# Designing a nanobody against a phage protein

The target, a phage protein from Eubacterium: MAEQKIHDINKVKVDGVEVSISKARLEDIETIEAMSDMQAGDALAIIPLFRKLFGDDYTRIKTELKGDNETLSIEKMSEWFGAVLEELGAKN

The starting nanobody, numbered sequentially rather than by an antibody scheme: QVQLQESGGGLVQAGGSLRLSCAGSGRTSSIFIMAWFRQAPGKEREFVSSILWLGGHTVYRDSVKGRFTIARDNAANAVYLQMNSLKPEDTAVYYCAAFILRGFRYYWGQGTQVTVSS

Every structure and binding outcome described here is a computed prediction, not a measurement.

## 1. Leu52→Ala

Q: What is the expected effect on binding of Leu52→Ala, in the nanobody's CDR2?

A: Binding is likely improved. The starting nanobody has no reliably predicted placement on the target, whereas this mutant settles with Ala52 against the target's Met35. Perhaps leucine is too bulky to let the loop approach, though there are no earlier contacts to compare. The mutant becomes the working design.

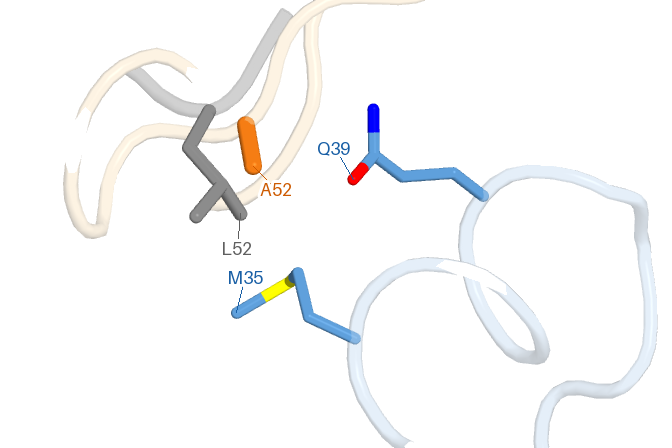
Leu52→Ala with target Met35 and Gln39, showing the old side chain in gray, the new one in orange and the target's residues in blue. Throughout, dashed lines are the polar contacts of just the one model drawn; the discussion ignores those that don't recur across predictions.

## 2. Leu54→Phe

Q: Where does Leu54→Phe, also in CDR2, land relative to the working design?

A: Above it, by prediction. Leu54 rests on the target's Leu26, while Phe54 meets the target's Leu85 instead. The larger ring may suit this hydrophobic helical surface better, even though the nanobody's Ala52 loses touch with target Met35. The substitution is kept.

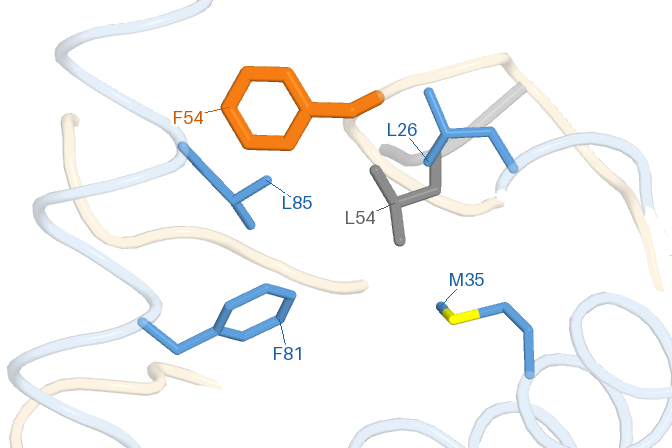
Leu54→Phe with target Leu26, Met35, Phe81 and Leu85.

## 3. Ile33→Phe

Q: Does Ile33→Phe, in CDR1, make a tighter or a looser binder than the working design?

A: A tighter one, as modelled. Ile33 touches the target's Met35, Met38 and Gln39, and Phe33 keeps only Met38 and Gln39. The backbone of the nanobody's Ser50 also loses a hydrogen bond to that glutamine. These losses do not explain the gain, although a flat ring may fit the helix more snugly. Phe33 is carried forward.

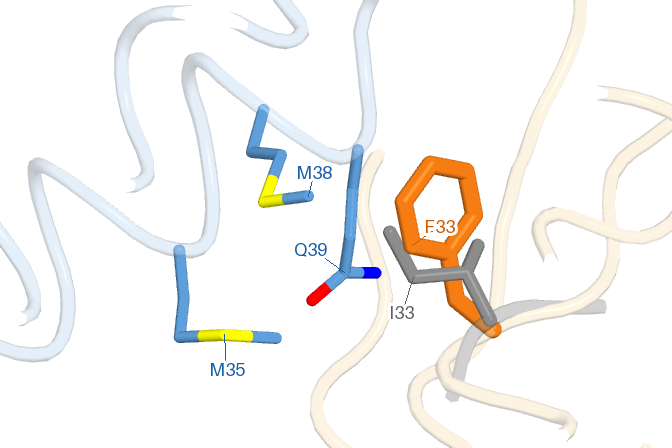
Ile33→Phe with target Met35, Met38 and Gln39.

## 4. His57→Ile

Q: Is the CDR2 mutant His57→Ile worse at binding than the working design?

A: Yes, it is predicted to be far worse. His57 lies against the target's Ile32 and Ser36 and hydrogen-bonds to the serine. Isoleucine touches target Ile32 and Met35 and retains the backbone hydrogen bond to target Gln39, but its side chain cannot bond to Ser36. That missing polar link is the probable cost. His57 stays.

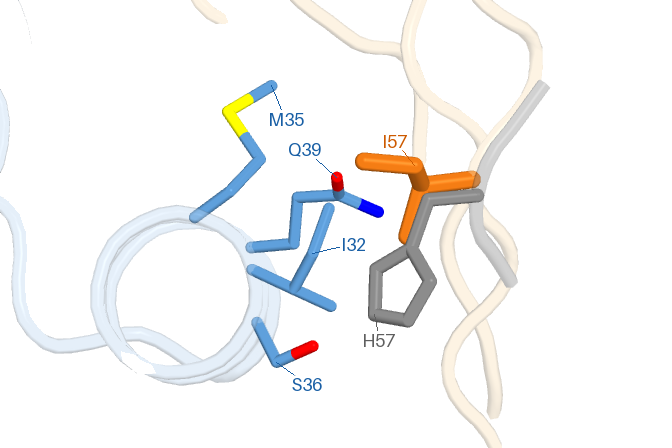
His57→Ile with target Ile32, Met35, Ser36 and Gln39.

## 5. Gly55→Leu

Q: Does Gly55→Leu, in CDR2, outperform the working design?

A: No, they are expected to perform alike. Gly55 has no lasting contact with the target, and leucine only grazes the target's Leu26. So light a touch presumably buries too little hydrophobic surface to matter. The working design is unchanged.

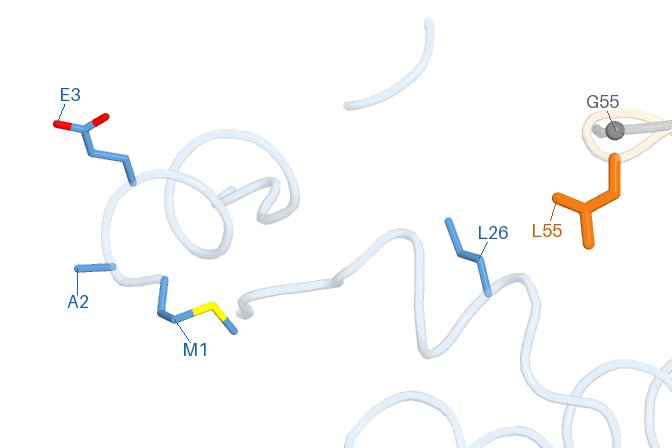
Gly55→Leu with target Met1, Ala2, Glu3 and Leu26.

## 6. Ile51→Trp and Gly55→Leu

Q: What should we expect when Ile51→Trp and Gly55→Leu are made together in CDR2?

A: Predicted binding improves. Trp51 only brushes the target's Gln39, as isoleucine does, but Leu55 now sits firmly on target Leu26. The nanobody's Ala52 also gains contact with target Gln39, and its Phe54 with target Leu26 and Met35.

Since Gly55→Leu alone makes no clear difference, Trp51 appears to matter, perhaps by reshaping the loop so that its neighbors fit better. Whether it would help without Leu55 is untested. Both substitutions join the working design.

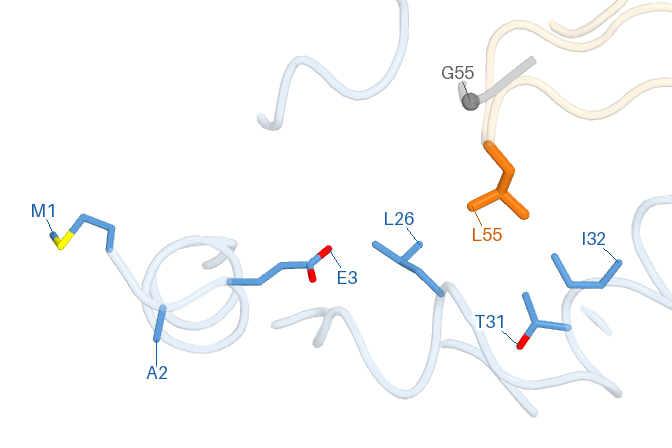
Gly55→Leu with target residues including Leu26, Thr31 and Ile32.

## 7. Phe104→Tyr

Q: Where does Phe104→Tyr, in CDR3, stand against the working design?

A: Below it in predicted binding. Phe104 nestles among the target's Ala43, Ile46, Ile74 and Glu75. Tyrosine keeps these partners, reaches target Ser78 and hydrogen-bonds to the backbone of Ala43. The extra contacts do not account for a decline; one possibility is that stripping water from a hydroxyl in this largely nonpolar spot costs more than the bond repays. Phe104 stays.

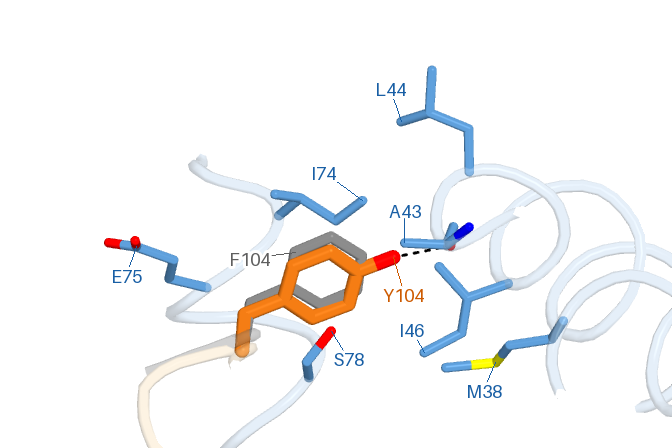
Phe104→Tyr with target residues including Ala43, Ile46, Ile74, Glu75 and Ser78.

## 8. Leu101→Ile

Q: Is the CDR3 mutant Leu101→Ile a tighter or a looser binder than the working design?

A: Looser, as computed. Leu101 lies along the target's Ser78, Phe81 and Gly82, and isoleucine trades Gly82 for target Ile46. Elsewhere, the nanobody's His57 gains target Ile32, and its Arg102 gains Gly82 and a salt bridge with target Glu86. However, its Phe54 leaves target Met35 and its Leu55 leaves target Leu26. Branching nearer the backbone may alter the fit enough to disturb CDR2. Leu101 is retained.

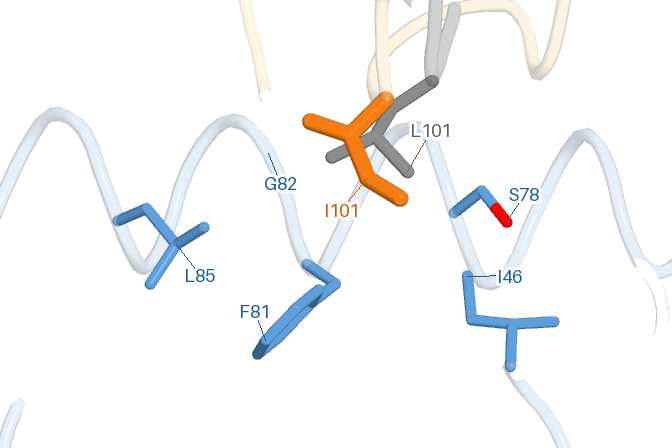
Leu101→Ile with target Ile46, Ser78, Phe81, Gly82 and Leu85.

## 9. Ala52→Ile and Trp53→Tyr

Q: Is a mutant with both Ala52→Ile and Trp53→Tyr in CDR2 worse at binding than the working design?

A: Yes, far worse by prediction. Neither aromatic residue at position 53 holds a contact with the target. Ile52 adds target Met35 to alanine's contact with target Gln39, and the nanobody's His57 gains target Ile32, but its Ser50 loses a hydrogen bond to the Gln39 backbone. Crowding at position 52 would agree with the first mutant, though the pairing prevents us from assigning blame. Neither substitution is kept.

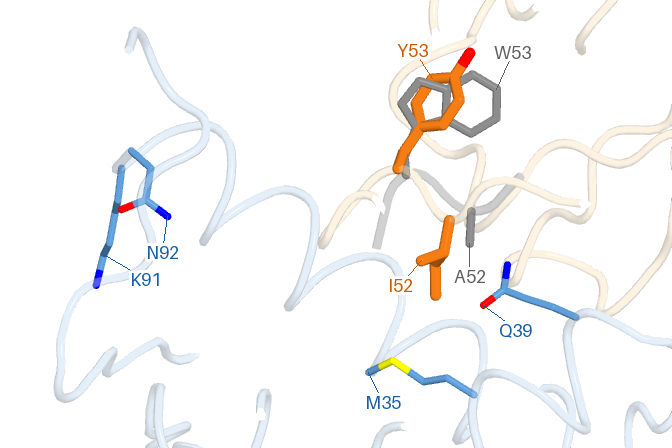
Ala52→Ile and Trp53→Tyr with target Met35, Gln39, Lys91 and Asn92.

## 10. Ser30→Gly

Q: Does Ser30→Gly, in CDR1, outperform the working design?

A: No, their modelled binding is about the same. Neither serine nor glycine engages the target consistently, so removing the side chain probably takes nothing from the interface. The working design keeps Ser30.

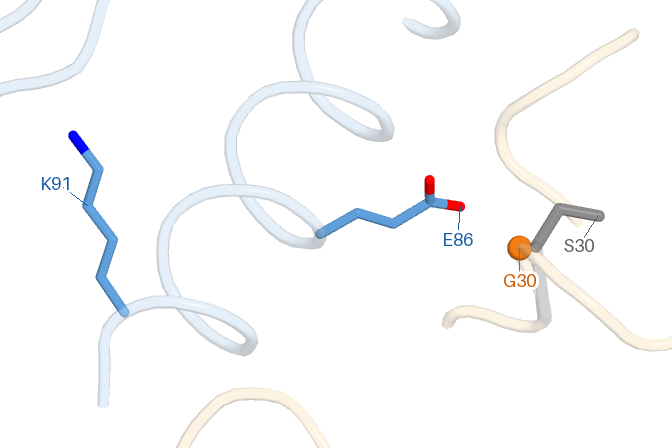
Ser30→Gly with target Glu86 and Lys91.

## 11. Phe99→Met

Q: What binding outcome is expected for Phe99→Met, in CDR3?

A: Binding is likely to be severely impaired. Phe99 presses against the target's Met38 and Ala43, whereas methionine only skims Met38. The nanobody's Ala52 also loses target Gln39, while its His57 gains target Ile32. A slender, flexible chain seems unable to cover this nonpolar patch as a broad, rigid ring does. Phe99 stays.

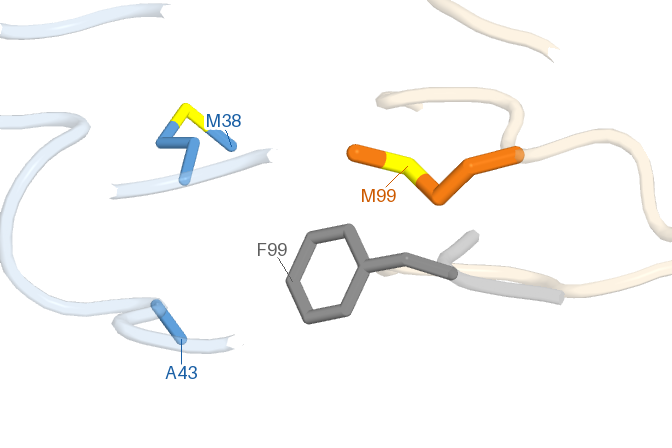
Phe99→Met with target Met38 and Ala43.

## 12. Leu101→Thr

Q: Where does Leu101→Thr, in CDR3, land relative to the working design?

A: Far below it, according to the prediction. Threonine replaces leucine's close fit against target Ser78, Phe81 and Gly82 with a hydrogen bond to the Ser78 backbone, and the nanobody shifts on the target. Its Ser50 loses the bond to the target's Gln39 backbone, its Ala52 parts from Gln39, and its Phe54 from target Met35. This suggests that leucine anchors the whole arrangement in a way a short polar residue cannot. Leu101 remains.

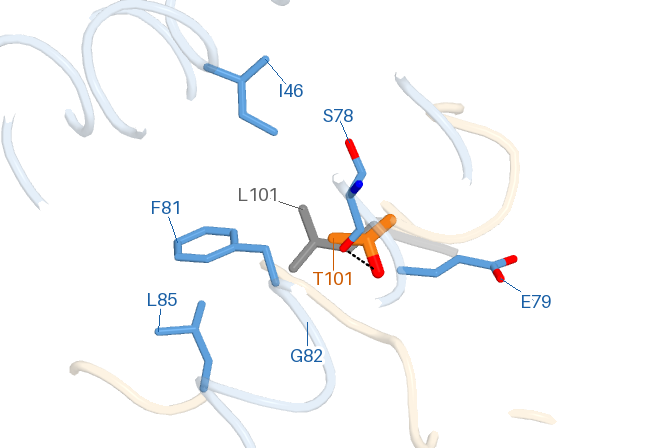
Leu101→Thr with target residues including Ser78, Phe81 and Gly82.

## 13. Trp53→Gln

Q: Does Trp53→Gln, in CDR2, give a tighter or a looser binder?

A: Neither; predicted affinity roughly matches the working design's. Neither side chain keeps in contact with the target, so the ring appears dispensable. That points toward Ile52 as the trouble in mutant 9, although Tyr53 has not been tested alone. Trp53 is left in place.

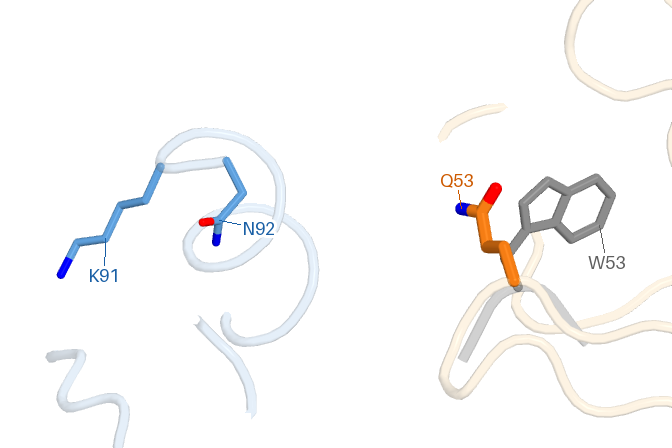
Trp53→Gln with target Lys91 and Asn92.

## 14. Ile31→Val and Leu101→Phe

Q: Is a mutant combining Ile31→Val in CDR1 with Leu101→Phe in CDR3 worse at binding than the working design?

A: Yes, it is computed to be much worse. It has no dependable placement on the target, so its contacts cannot be read. In the working design, Ile31 has no stable target partner, while Leu101 meets target Ser78, Phe81 and Gly82. An oversized ring at 101 is therefore the likelier cause, but valine could contribute. Both substitutions are dropped.

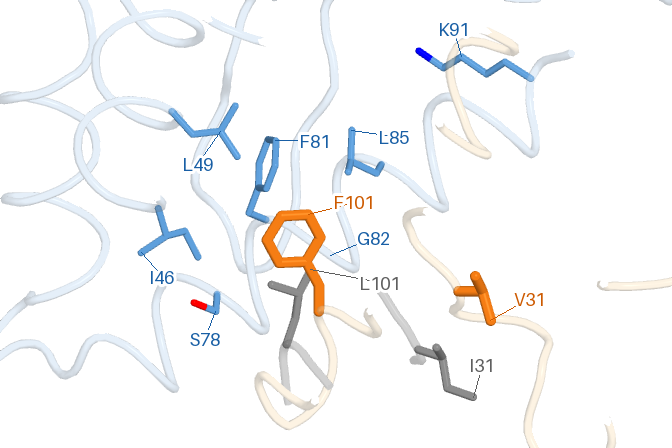
Leu101→Phe and Ile31→Val with target residues including Ser78, Phe81, Gly82 and Lys91.

## 15. Arg102→His

Q: Does Arg102→His, in CDR3, outperform the working design?

A: No, they are predicted to bind about equally. Arg102 leans on the target's Glu79 and forms a salt bridge with it. Histidine keeps the contact without the bridge. The charge pair evidently adds little, perhaps because water competes for both partners. Arg102 stays.

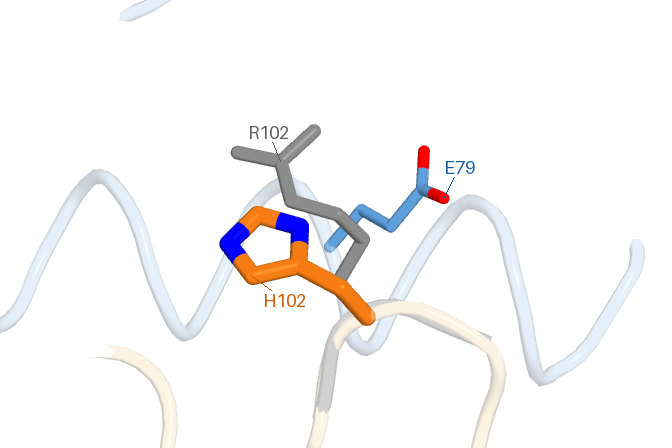
Arg102→His with target Glu79.

## 16. Phe33→Ile and Phe54→Leu

Q: What is the expected outcome of Phe33→Ile in CDR1 together with Phe54→Leu in CDR2?

A: Binding is likely impaired. Ile33 keeps phenylalanine's contacts with target Met38 and Gln39. Leu54 holds target Leu26 and Met35 but no longer reaches target Leu85, while the backbone of the nanobody's Ser50 gains a hydrogen bond to Gln39. Losing Leu85 plausibly contributes, but the two effects cannot be separated here. The result agrees with mutants 2 and 3, which it reverses, and both phenylalanines stay.

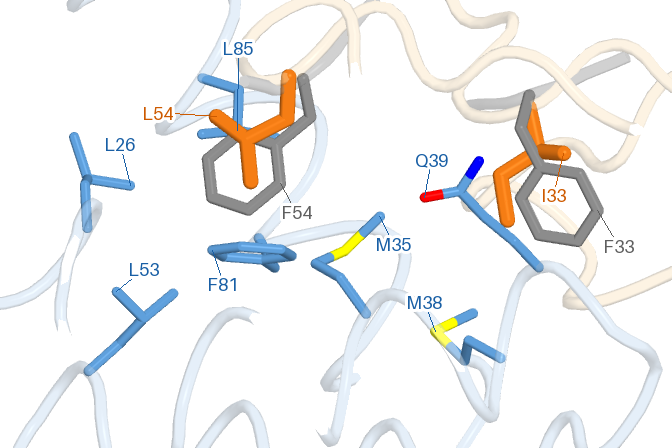
Phe54→Leu and Phe33→Ile with target residues including Leu26, Met35, Met38, Gln39 and Leu85.

## What this target wants from a binder

The best design is mutant 6, which carries Ile33→Phe, Ile51→Trp, Leu52→Ala, Leu54→Phe and Gly55→Leu. It is predicted to bind far better than the start, with a confidently modelled interface.

Its sequence: QVQLQESGGGLVQAGGSLRLSCAGSGRTSSIFFMAWFRQAPGKEREFVSSWAWFLGHTVYRDSVKGRFTIARDNAANAVYLQMNSLKPEDTAVYYCAAFILRGFRYYWGQGTQVTVSS

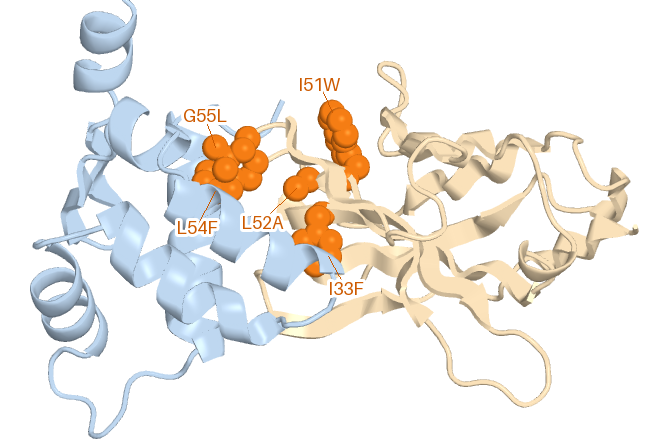
The whole final complex, with the target in pale blue, the nanobody in pale orange and the side chains that differ from the start as orange spheres.

The predictions favor well-fitted hydrophobic side chains against the target's helices. In CDR1, Phe32 meets target Met35, Met38, Phe81 and Leu85, though it is never varied, and phenylalanine is preferred to isoleucine at 33, against target Met38 and Gln39. In CDR2, Phe54 spans target Leu26, Met35 and Leu85. In CDR3, they favor Phe99 over methionine at target Met38 and Ala43, and Phe104 over tyrosine near target Ile46 and Ile74. Position 101, facing target Ser78, Phe81 and Gly82, seems to need leucine's particular shape: isoleucine does worse, and threonine and the double mutant containing phenylalanine do far worse.

Around the target's Ser36 and Gln39, the predictions favor hydrogen bonds from the nanobody's His57 and Ser50, with its Phe47 and Val59 in contact alongside. They also favor a small residue at nanobody position 52, and Trp51 together with Leu55, which seems to seat CDR2 more closely.

Nanobody positions 30, 53 and 102 tolerate the single substitutions tried. What the predictions discourage is bulk at 52, loss of the polar side chain at 57, and changes to the shape or polarity of the CDR3 residues at 99, 101 and 104. A new hydrogen bond or salt bridge is not enough to recommend a substitution, since several mutants gain one and are still predicted to bind worse.